# Side-chain swaps in a minibinder against arsenate reductase

The target is arsenate reductase, an enzyme that converts arsenate to arsenite. The site spans two helical stretches and their neighbouring loops, which an 87-residue minibinder meets with its second and third helices.

Target sequence: MALTLYWYPKCGTCRKAKRWLDEHGIEVQTVHLVDEPLTKEELARLHRQSGLPLKKFFNTSGMKYRELGLKDKLNGASEEEMLEWLASDGMLVKRPILTDGERVVVGFREQEYESFFAGRLSAER

Starting binder: GRVEELKREVERAYRVYERAIRAAPPEEYHRVFRAFAREQTELHDAIEDLADSDDPRTRRGAAEAMGLLYSLFDRGKALYEALVAAQ

The two are predicted to dock like this:
């Protein structure tokens, strides 16, 4: 299973995640969320694999989220409506997203990445 | 420093946008607003980078710049909506 990092390279959090991976010698295939937008089907799969509420996939600090007024709209939205929004513009997608095709981490926290790569990090010596 | 430059850029971008959309014919409102939104996204990205600074004064300045950005974006969106509604 190939490792994929869905990211927006201008995002500082995404660069922190990529730097962490590089420093640990972990190669990933990167996918630019805006240039190569996720489809509804891909988003639905990532959502199911993550175990997170779909609302956690929204980039709530972003300008597109603010432009569309989604803070006021998400509580009444169906899963289909949320998937449509997320697929319509990669700037709405919370990033980075790390996956090995089975597991998904949304956002960047070192502890979550350490857990994701457990065993591999302890074997690096 | 860089925070003050970004604050000035945010303010200038709003002033340029306001002049442009008020002078534009209605069929151009959306394009003018989209250009403004793109500039605001670029400024948002630049301000976010400063929010990660090791310097607490820079982090505080970035937070202030972000507040200004959001305020002027909201104002710009409201202006766009008001002009569209007047058609």
């Amino acid at each position: 299973m190939a490792l994929t990092l869905y990211w927006y390279p201008k995002c500082g959090t995404c660069r922190k995640a990529k730097r962490w991976l590089d420093e640990h010698g972990i190669e990933v295939q990167t996918v630019h969320l805006v240039d190569e937008p996720l489809t509804k089907e891909e988003l639905a799969r990532l959502h199911r694999q993550s175990g997170l509420p779909l609302k956690k996939f929204f980039n709530t600090s972003g300008m597109k989220y603010r432009e569309l007024g989604l803070k006021d709209k998400l509580n009444g939205a169906s899963e289909e409506e949320m998937l449509e929004w997320l697929a319509s513009d990669g700037m709405l997608v919370k990033r980075p997203i790390l996956t090995d095709g089975e597991r998904v981490v949304v956002g960047f926290r070192e502890q979550e990445y350490e857990s994701f790569f457990a065993g591999r990090l302890s074997a690096e010596r | 420093g860089r925070v003050e430059e970004l604050k000035r850029e945010v303010e200038r971008a709003y002033r340029v946008y306001e002049r442009a959309i008020r002078a534009a014919p209605p069929e151009e409102y959306h394009r003018v607003f989209r250009a403004f939104a793109r500039e605001q996204t670029e400024l948002h990205d630049a301000i976010e980078d400063l929010a990660d600074s090791d310097d607490p004064r820079t982090r505080r300045g970035a937070a202030e710049a972000m507040g200004l950005l959001y305020s002027l974006f909201d104002r710009g969106k409201a202006l766009y909506e008001a002009l569209v509604a007047a058609q």

One side of the site holds target residues Y8, K10, C11, G12, T13, R15 and K16. The other runs from S61 to E67, with M91 nearby. All structures and outcomes here come from computation, not experiment. Each step is made on the best design so far, called the reference, and compared with it. Swaps always name binder residues.

## D52H

On helix 2, binder D52 lies against target K16 and forms a salt bridge with it. Would the binder bind better or worse after D52H?

Better, the prediction says, and D52H enters the reference. Histidine stays against target K16, reaches G12 and T13, and hydrogen-bonds to T13. This broader fit probably outweighs the lost charge pair.

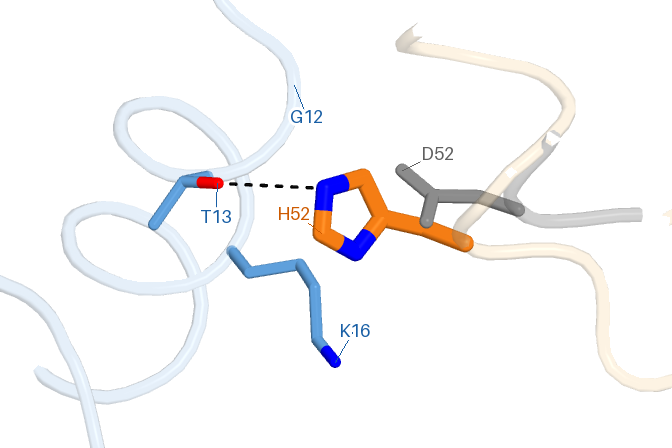
D52H beside target G12, T13 and K16, with the old side chain gray, the new one orange and target residues blue. Dashes in these pictures mark polar contacts in a single prediction; the text goes by what most predictions agree on, which may be fewer bonds.

## Y70F

Binder Y70, on helix 3, rests on target M63 and R66 and hydrogen-bonds to the backbone of S61. Would you expect Y70F to loosen the binder's hold?

Yes, the modelled hold loosens, so Y70 stays. Phenylalanine still meets target M63 and R66 but has no hydroxyl to offer S61, which suggests that the hydrogen bond matters.

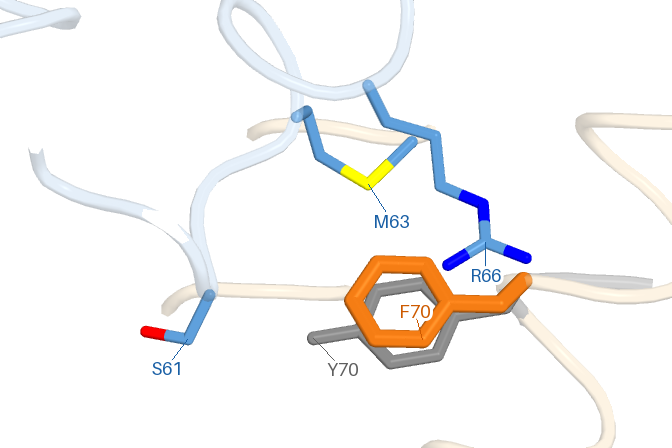
Y70F with target S61, M63 and R66.

## D45G

Binder D45, on helix 2, hydrogen-bonds to target Y8 and sits against both Y8 and K10. Would the D45G variant bind better or worse than the reference?

Far worse, by prediction, and D45 is retained. No reliable bound arrangement emerges. Glycine removes the side chain that meets target Y8, and its flexibility may also weaken the helix.

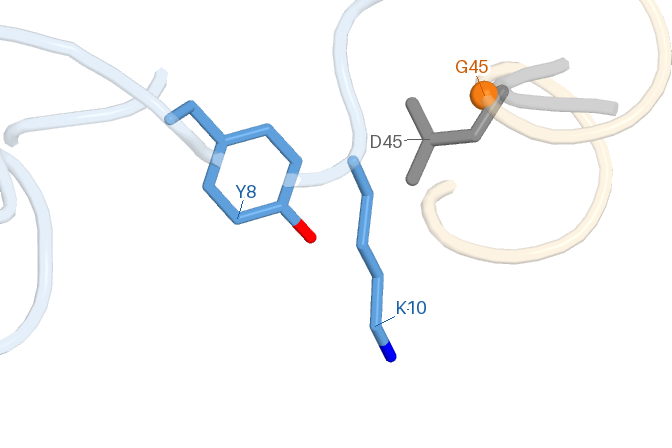
D45G with target Y8 and K10.

## R34K/E48D

On helix 2, binder R34 forms a salt bridge with target E67, close to the like charge of target K64. Binder E48 only grazes target C11, G12 and T13. Would binding be better or worse after R34K/E48D?

It is computed to be better, and both swaps are carried forward. Binder K34 keeps the same charged neighbours, while D48 gains a hydrogen bond to the backbone of target G12. The shorter acid may suit that backbone better, but neither swap is tested alone, so the credit cannot be assigned.

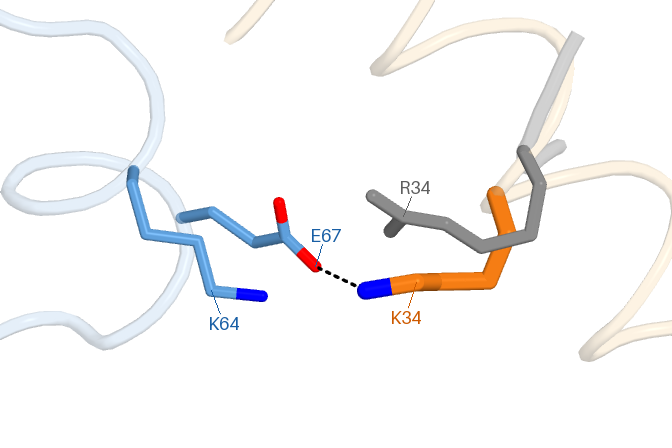
R34K with target K64 and E67.

## T41L

Binder T41, on helix 2, makes only light contact with target M63 and M91. Would you expect T41L to loosen the hold?

Yes, the predicted hold is much looser, and T41 remains. The variant has no dependable placement on the target. Although leucine suits methionine chemically, there may be too little room for it here.

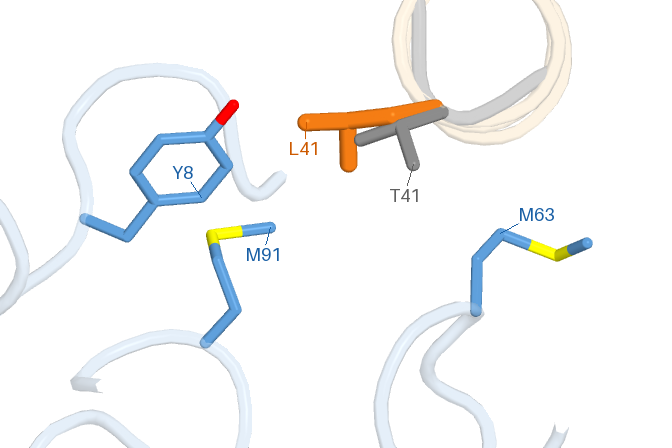
T41L laid onto the earlier design's pose, with target Y8, M63 and M91.

## Y70E

The ring of binder Y70 covers target M63 and R66, and its hydroxyl reaches the S61 backbone. Would the Y70E variant bind better or worse than the reference?

Much worse in the model, so the reference stands. The bound structure is uncertain. Glutamate could in principle pair with target R66, but that apparently cannot replace the ring and its hydroxyl.

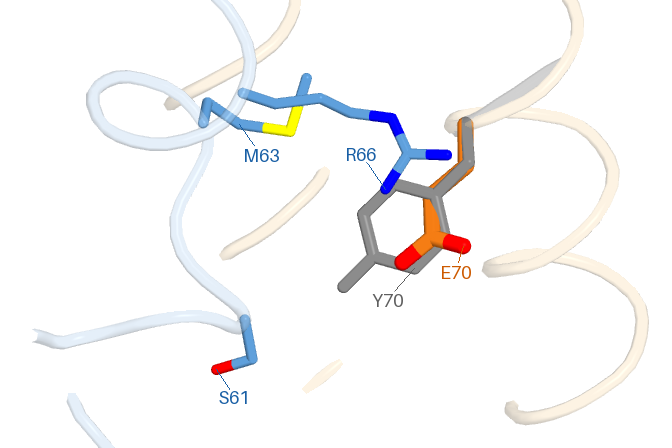
Y70E overlaid on the earlier design's pose, with target S61, M63 and R66.

## F73Q

On helix 3, binder F73 nestles against target M63, R66 and E67. Would the binder bind better or worse after F73Q?

Predicted binding is far worse, and the swap is dropped. No convincing complex forms in the model. A flexible, polar amide is probably a poor substitute for a ring lying against methionine and the carbon stems of charged side chains.

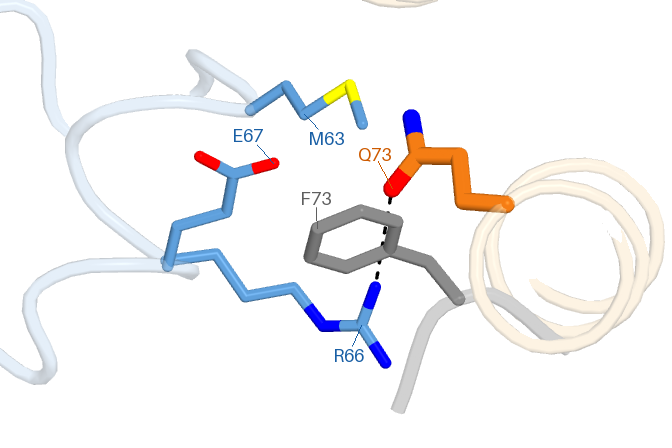
F73Q with target M63, R66 and E67.

## F73M

Methionine is a nonpolar replacement for the same binder ring, which touches target M63, R66 and E67. Would you expect F73M to loosen the hold?

Yes, the computed hold loosens greatly, and F73 stays. Again the binder cannot be placed with confidence. Together with F73Q, this suggests that the position needs the flat, rigid shape of the ring as well as its nonpolar character.

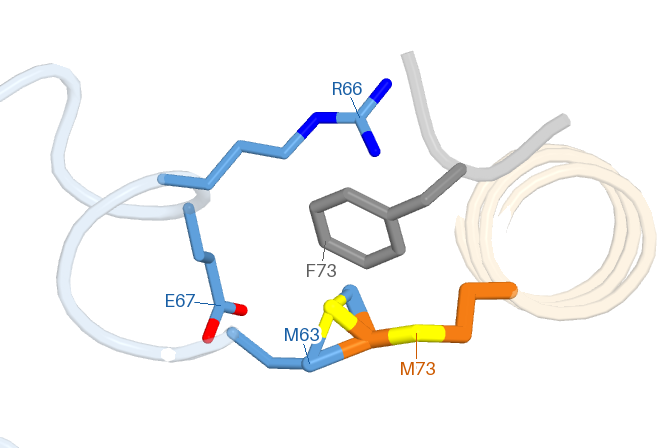
F73M with target M63, R66 and E67.

## H30R/Y70K

Binder H30, on helix 2, has no lasting contact with the target, whereas binder Y70 engages target S61, M63 and R66. Would the H30R/Y70K variant bind better or worse than the reference?

It is predicted to bind far worse, and neither swap is kept. Its position on the target is unresolved. Given the other Y70 variants, losing the ring and putting a positive charge near target R66 is a plausible cause, though H30R may contribute.

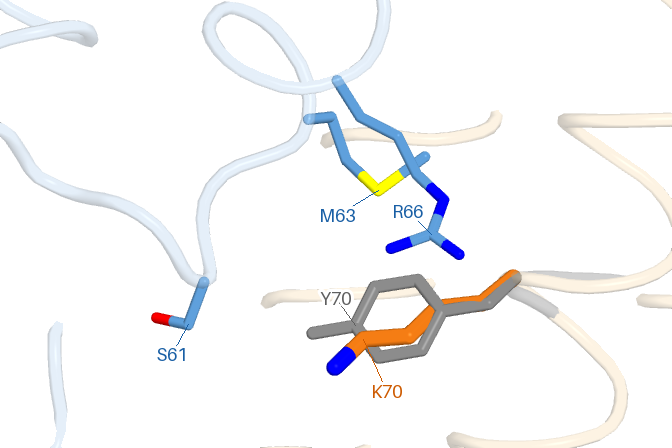
Y70K laid onto the earlier design's pose, with target S61, M63 and R66.

## H52F

In the reference, binder H52 touches target G12 and K16 and hydrogen-bonds to T13. Would the binder bind better or worse after H52F?

Far worse, according to the computation, so H52 remains. Phenylalanine lies against target G12, T13 and K16 but makes no hydrogen bond. A ring alone seems insufficient, and histidine's polar nitrogens or smaller size may be what suits this spot.

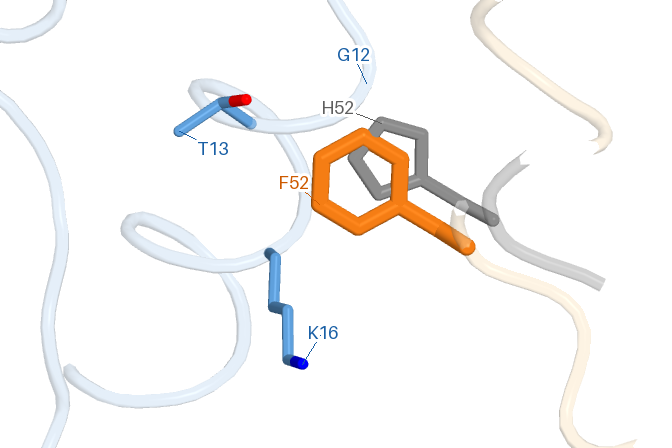
H52F with target G12, T13 and K16.

## Y70W

Binder Y70 spans target M63 and R66 while bonding to the S61 backbone. Would you expect Y70W, with its larger aromatic system, to loosen the hold?

Yes, the expected hold is far weaker, and tyrosine is kept. The model yields no trustworthy complex. Tryptophan may be too wide, and its hydrogen-bond donor sits in a different place from the tyrosine hydroxyl.

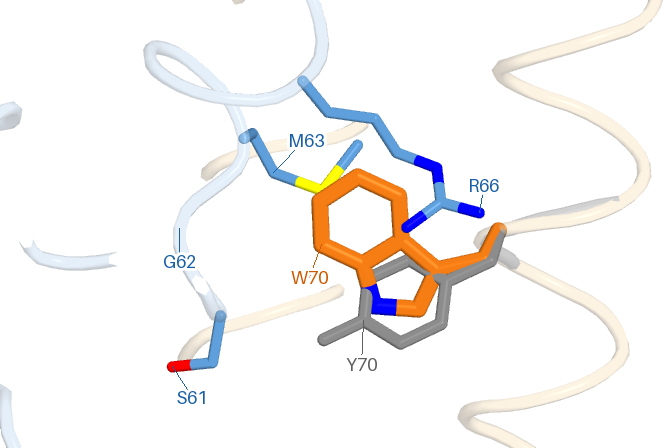
Y70W overlaid on the earlier design's pose, with target S61, G62, M63 and R66.

## D74I

Binder D74, on helix 3, forms a salt bridge with target R66. Would the D74I variant bind better or worse than the reference?

Much worse, by prediction, leaving the reference unchanged. No clear binding geometry results. Isoleucine cannot pair with arginine, so the likely cost is a target charge left without its partner.

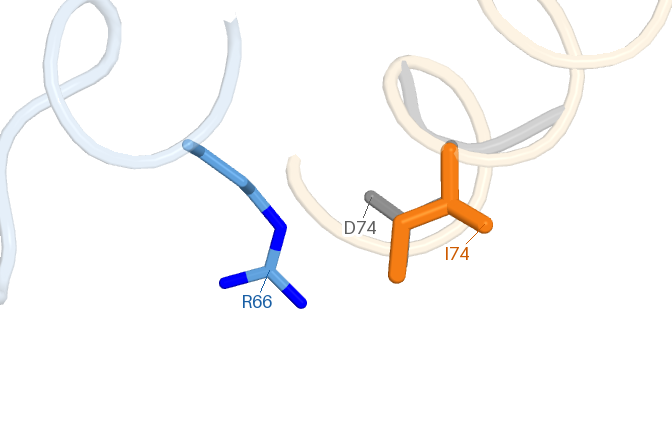
D74I laid onto the earlier design's pose, with target R66.

## D45M

Binder D45 lies against target Y8 and K10, with a hydrogen bond to Y8. Would the binder bind better or worse after D45M?

Modelled binding is far worse, and D45 stays. Methionine still touches target Y8 but loses the hydrogen bond and the K10 contact. Since glycine also fares badly, the position seems to call for the carboxylate, which bulk cannot replace.

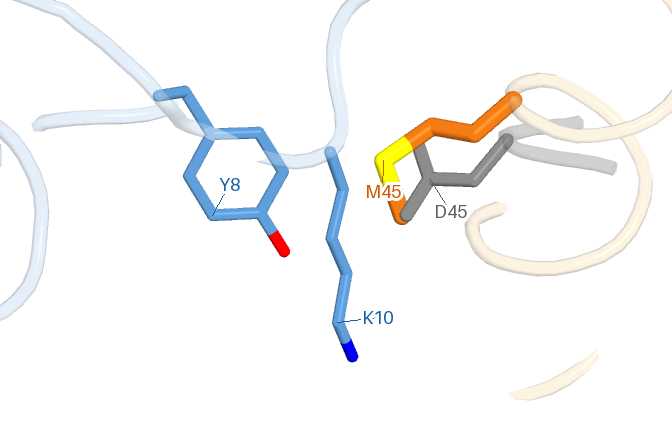
D45M with target Y8 and K10.

## H52D

Binder H52 contacts target G12, T13 and K16. This step restores the starting aspartate, now alongside binder K34 and D48. Would you expect H52D to loosen the hold?

Yes, the predicted hold loosens sharply, so histidine is retained. Aspartate regains the salt bridge with target K16 but gives up G12 and T13. As in the first step, the wider contact appears to be worth more than the charge pair.

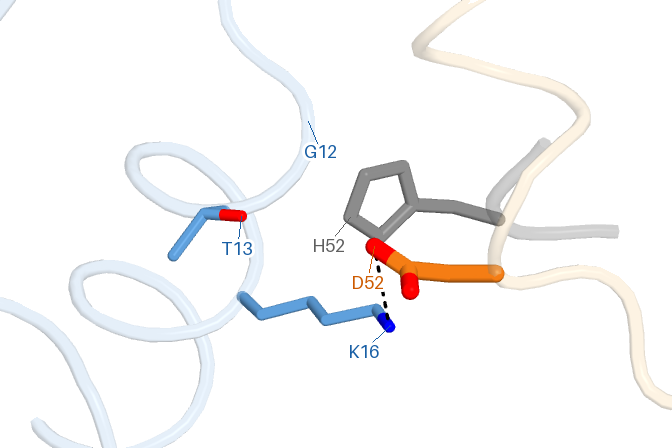
H52D with target G12, T13 and K16.

## L69Y

On helix 3, binder L69 leans on target M63. Would the L69Y variant bind better or worse than the reference?

Far worse in the computation, and L69 is kept. The variant finds no well-defined position on the target. Binder H44, Y70 and F73 already surround target M63, so a longer side chain with a polar tip may crowd the cluster.

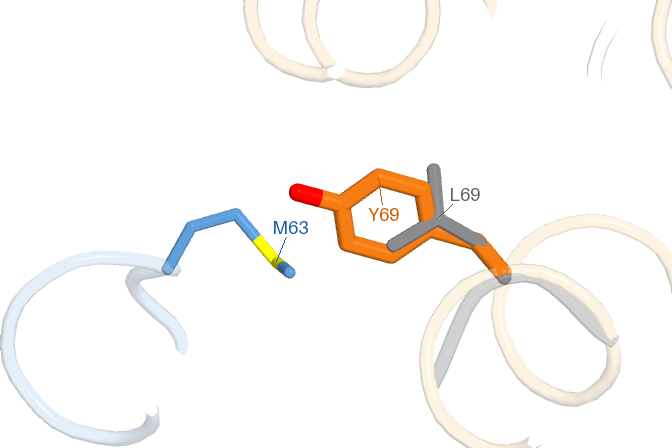
L69Y overlaid on the earlier design's pose, with target M63.

## H44Y/H52D

Binder H44, on helix 2, touches target M63 and hydrogen-bonds to the S61 backbone. Binder H52 meets target G12, T13 and K16. Would binding be better or worse after H44Y/H52D?

It is predicted to be far worse, and both histidines stay. Binder Y44 keeps the old contacts and adds packing and a further hydrogen bond with target S61, while binder D52 engages only target K16. H52D alone causes a large drop and could explain this one, leaving the effect of H44Y unclear.

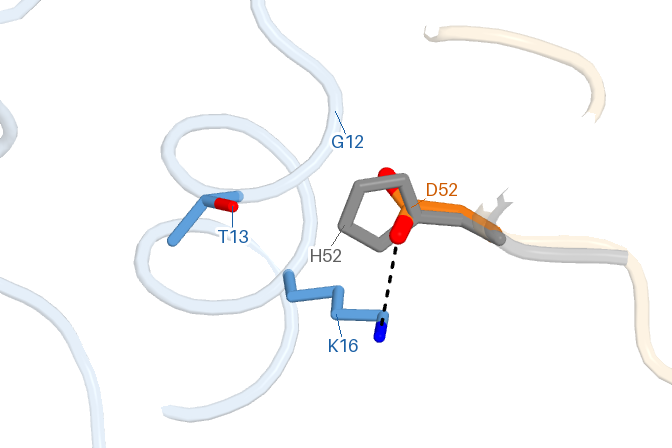
H52D with target G12, T13 and K16.

## D74N

Binder D74 pairs its negative charge with target R66. Would you expect D74N, which is similar in size but neutral, to loosen the hold?

Yes, the modelled hold is much looser, and D74 remains. The complex cannot be modelled reliably. With both isoleucine and asparagine faring so poorly, the charge itself is probably what counts.

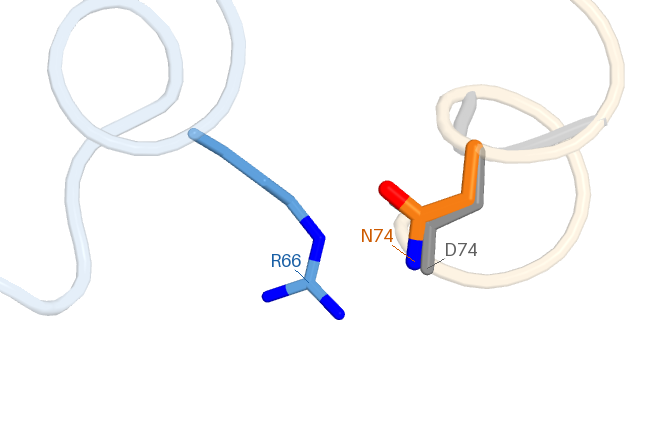
D74N laid onto the earlier design's pose, with target R66.

## Q40A

Binder Q40, on helix 2, just brushes target M63. Would the Q40A variant bind better or worse than the reference?

Better, by prediction, and it becomes the reference. Alanine also only brushes target M63, so the contacts do not explain the gain. Its strong preference for helices is one possible reason.

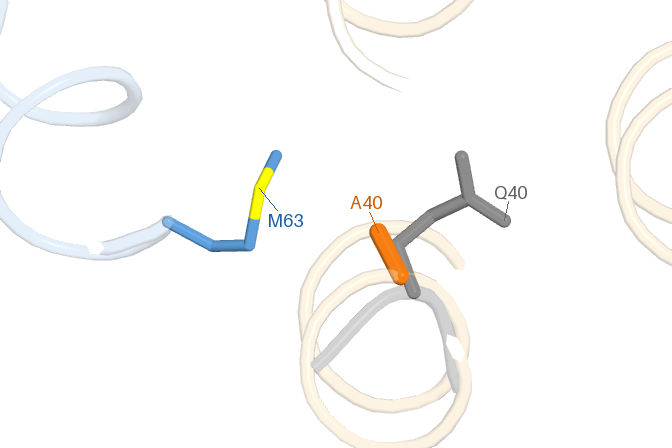
Q40A with target M63.

## What this target wants from a binder

The best design of the series carries R34K/Q40A/E48D/D52H. It is predicted to bind far better than the start, and its interface is modelled with confidence.

Final binder: GRVEELKREVERAYRVYERAIRAAPPEEYHRVFKAFAREATELHDAIDDLAHSDDPRTRRGAAEAMGLLYSLFDRGKALYEALVAAQ

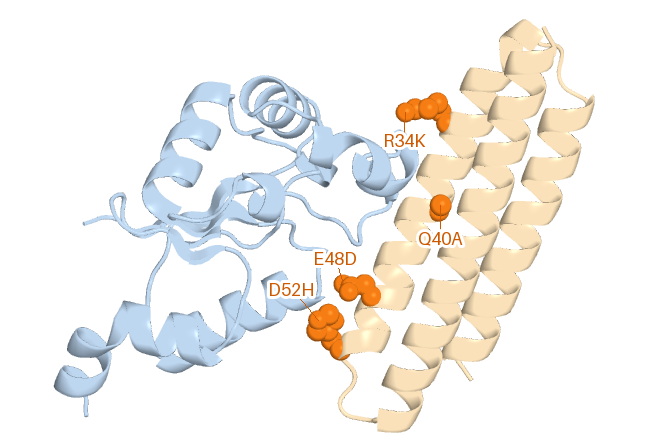
The whole final complex, with the target pale blue, the binder pale orange and side chains that differ from the start as orange spheres.

Around target M63, the predictions favor close packing by binder H44, L69, Y70 and F73, with H44 and Y70 also bonding to the backbone of target S61. Tyrosine at 70 and phenylalanine at 73 outrank every replacement tried. Beside this cluster, an acid at binder position 74 pairs with target R66, while binder F33, K34 and K77 meet target E67.

On the other side, the predictions favor compact polar groups: binder D45 at target Y8, binder D48 at the backbone of target G12, and binder D49, never varied here, at target R15. Histidine is preferred at binder position 52. It rests on target G12 and K16 in the final model, although its earlier hydrogen bond to T13 is not seen there.

The predictions argue against removing the binder's acids at 45 and 74, changing its rings at 52, 70 and 73, or adding bulk at 41 and 69. At position 40, on the fringe of the interface, they prefer a small alanine to glutamine.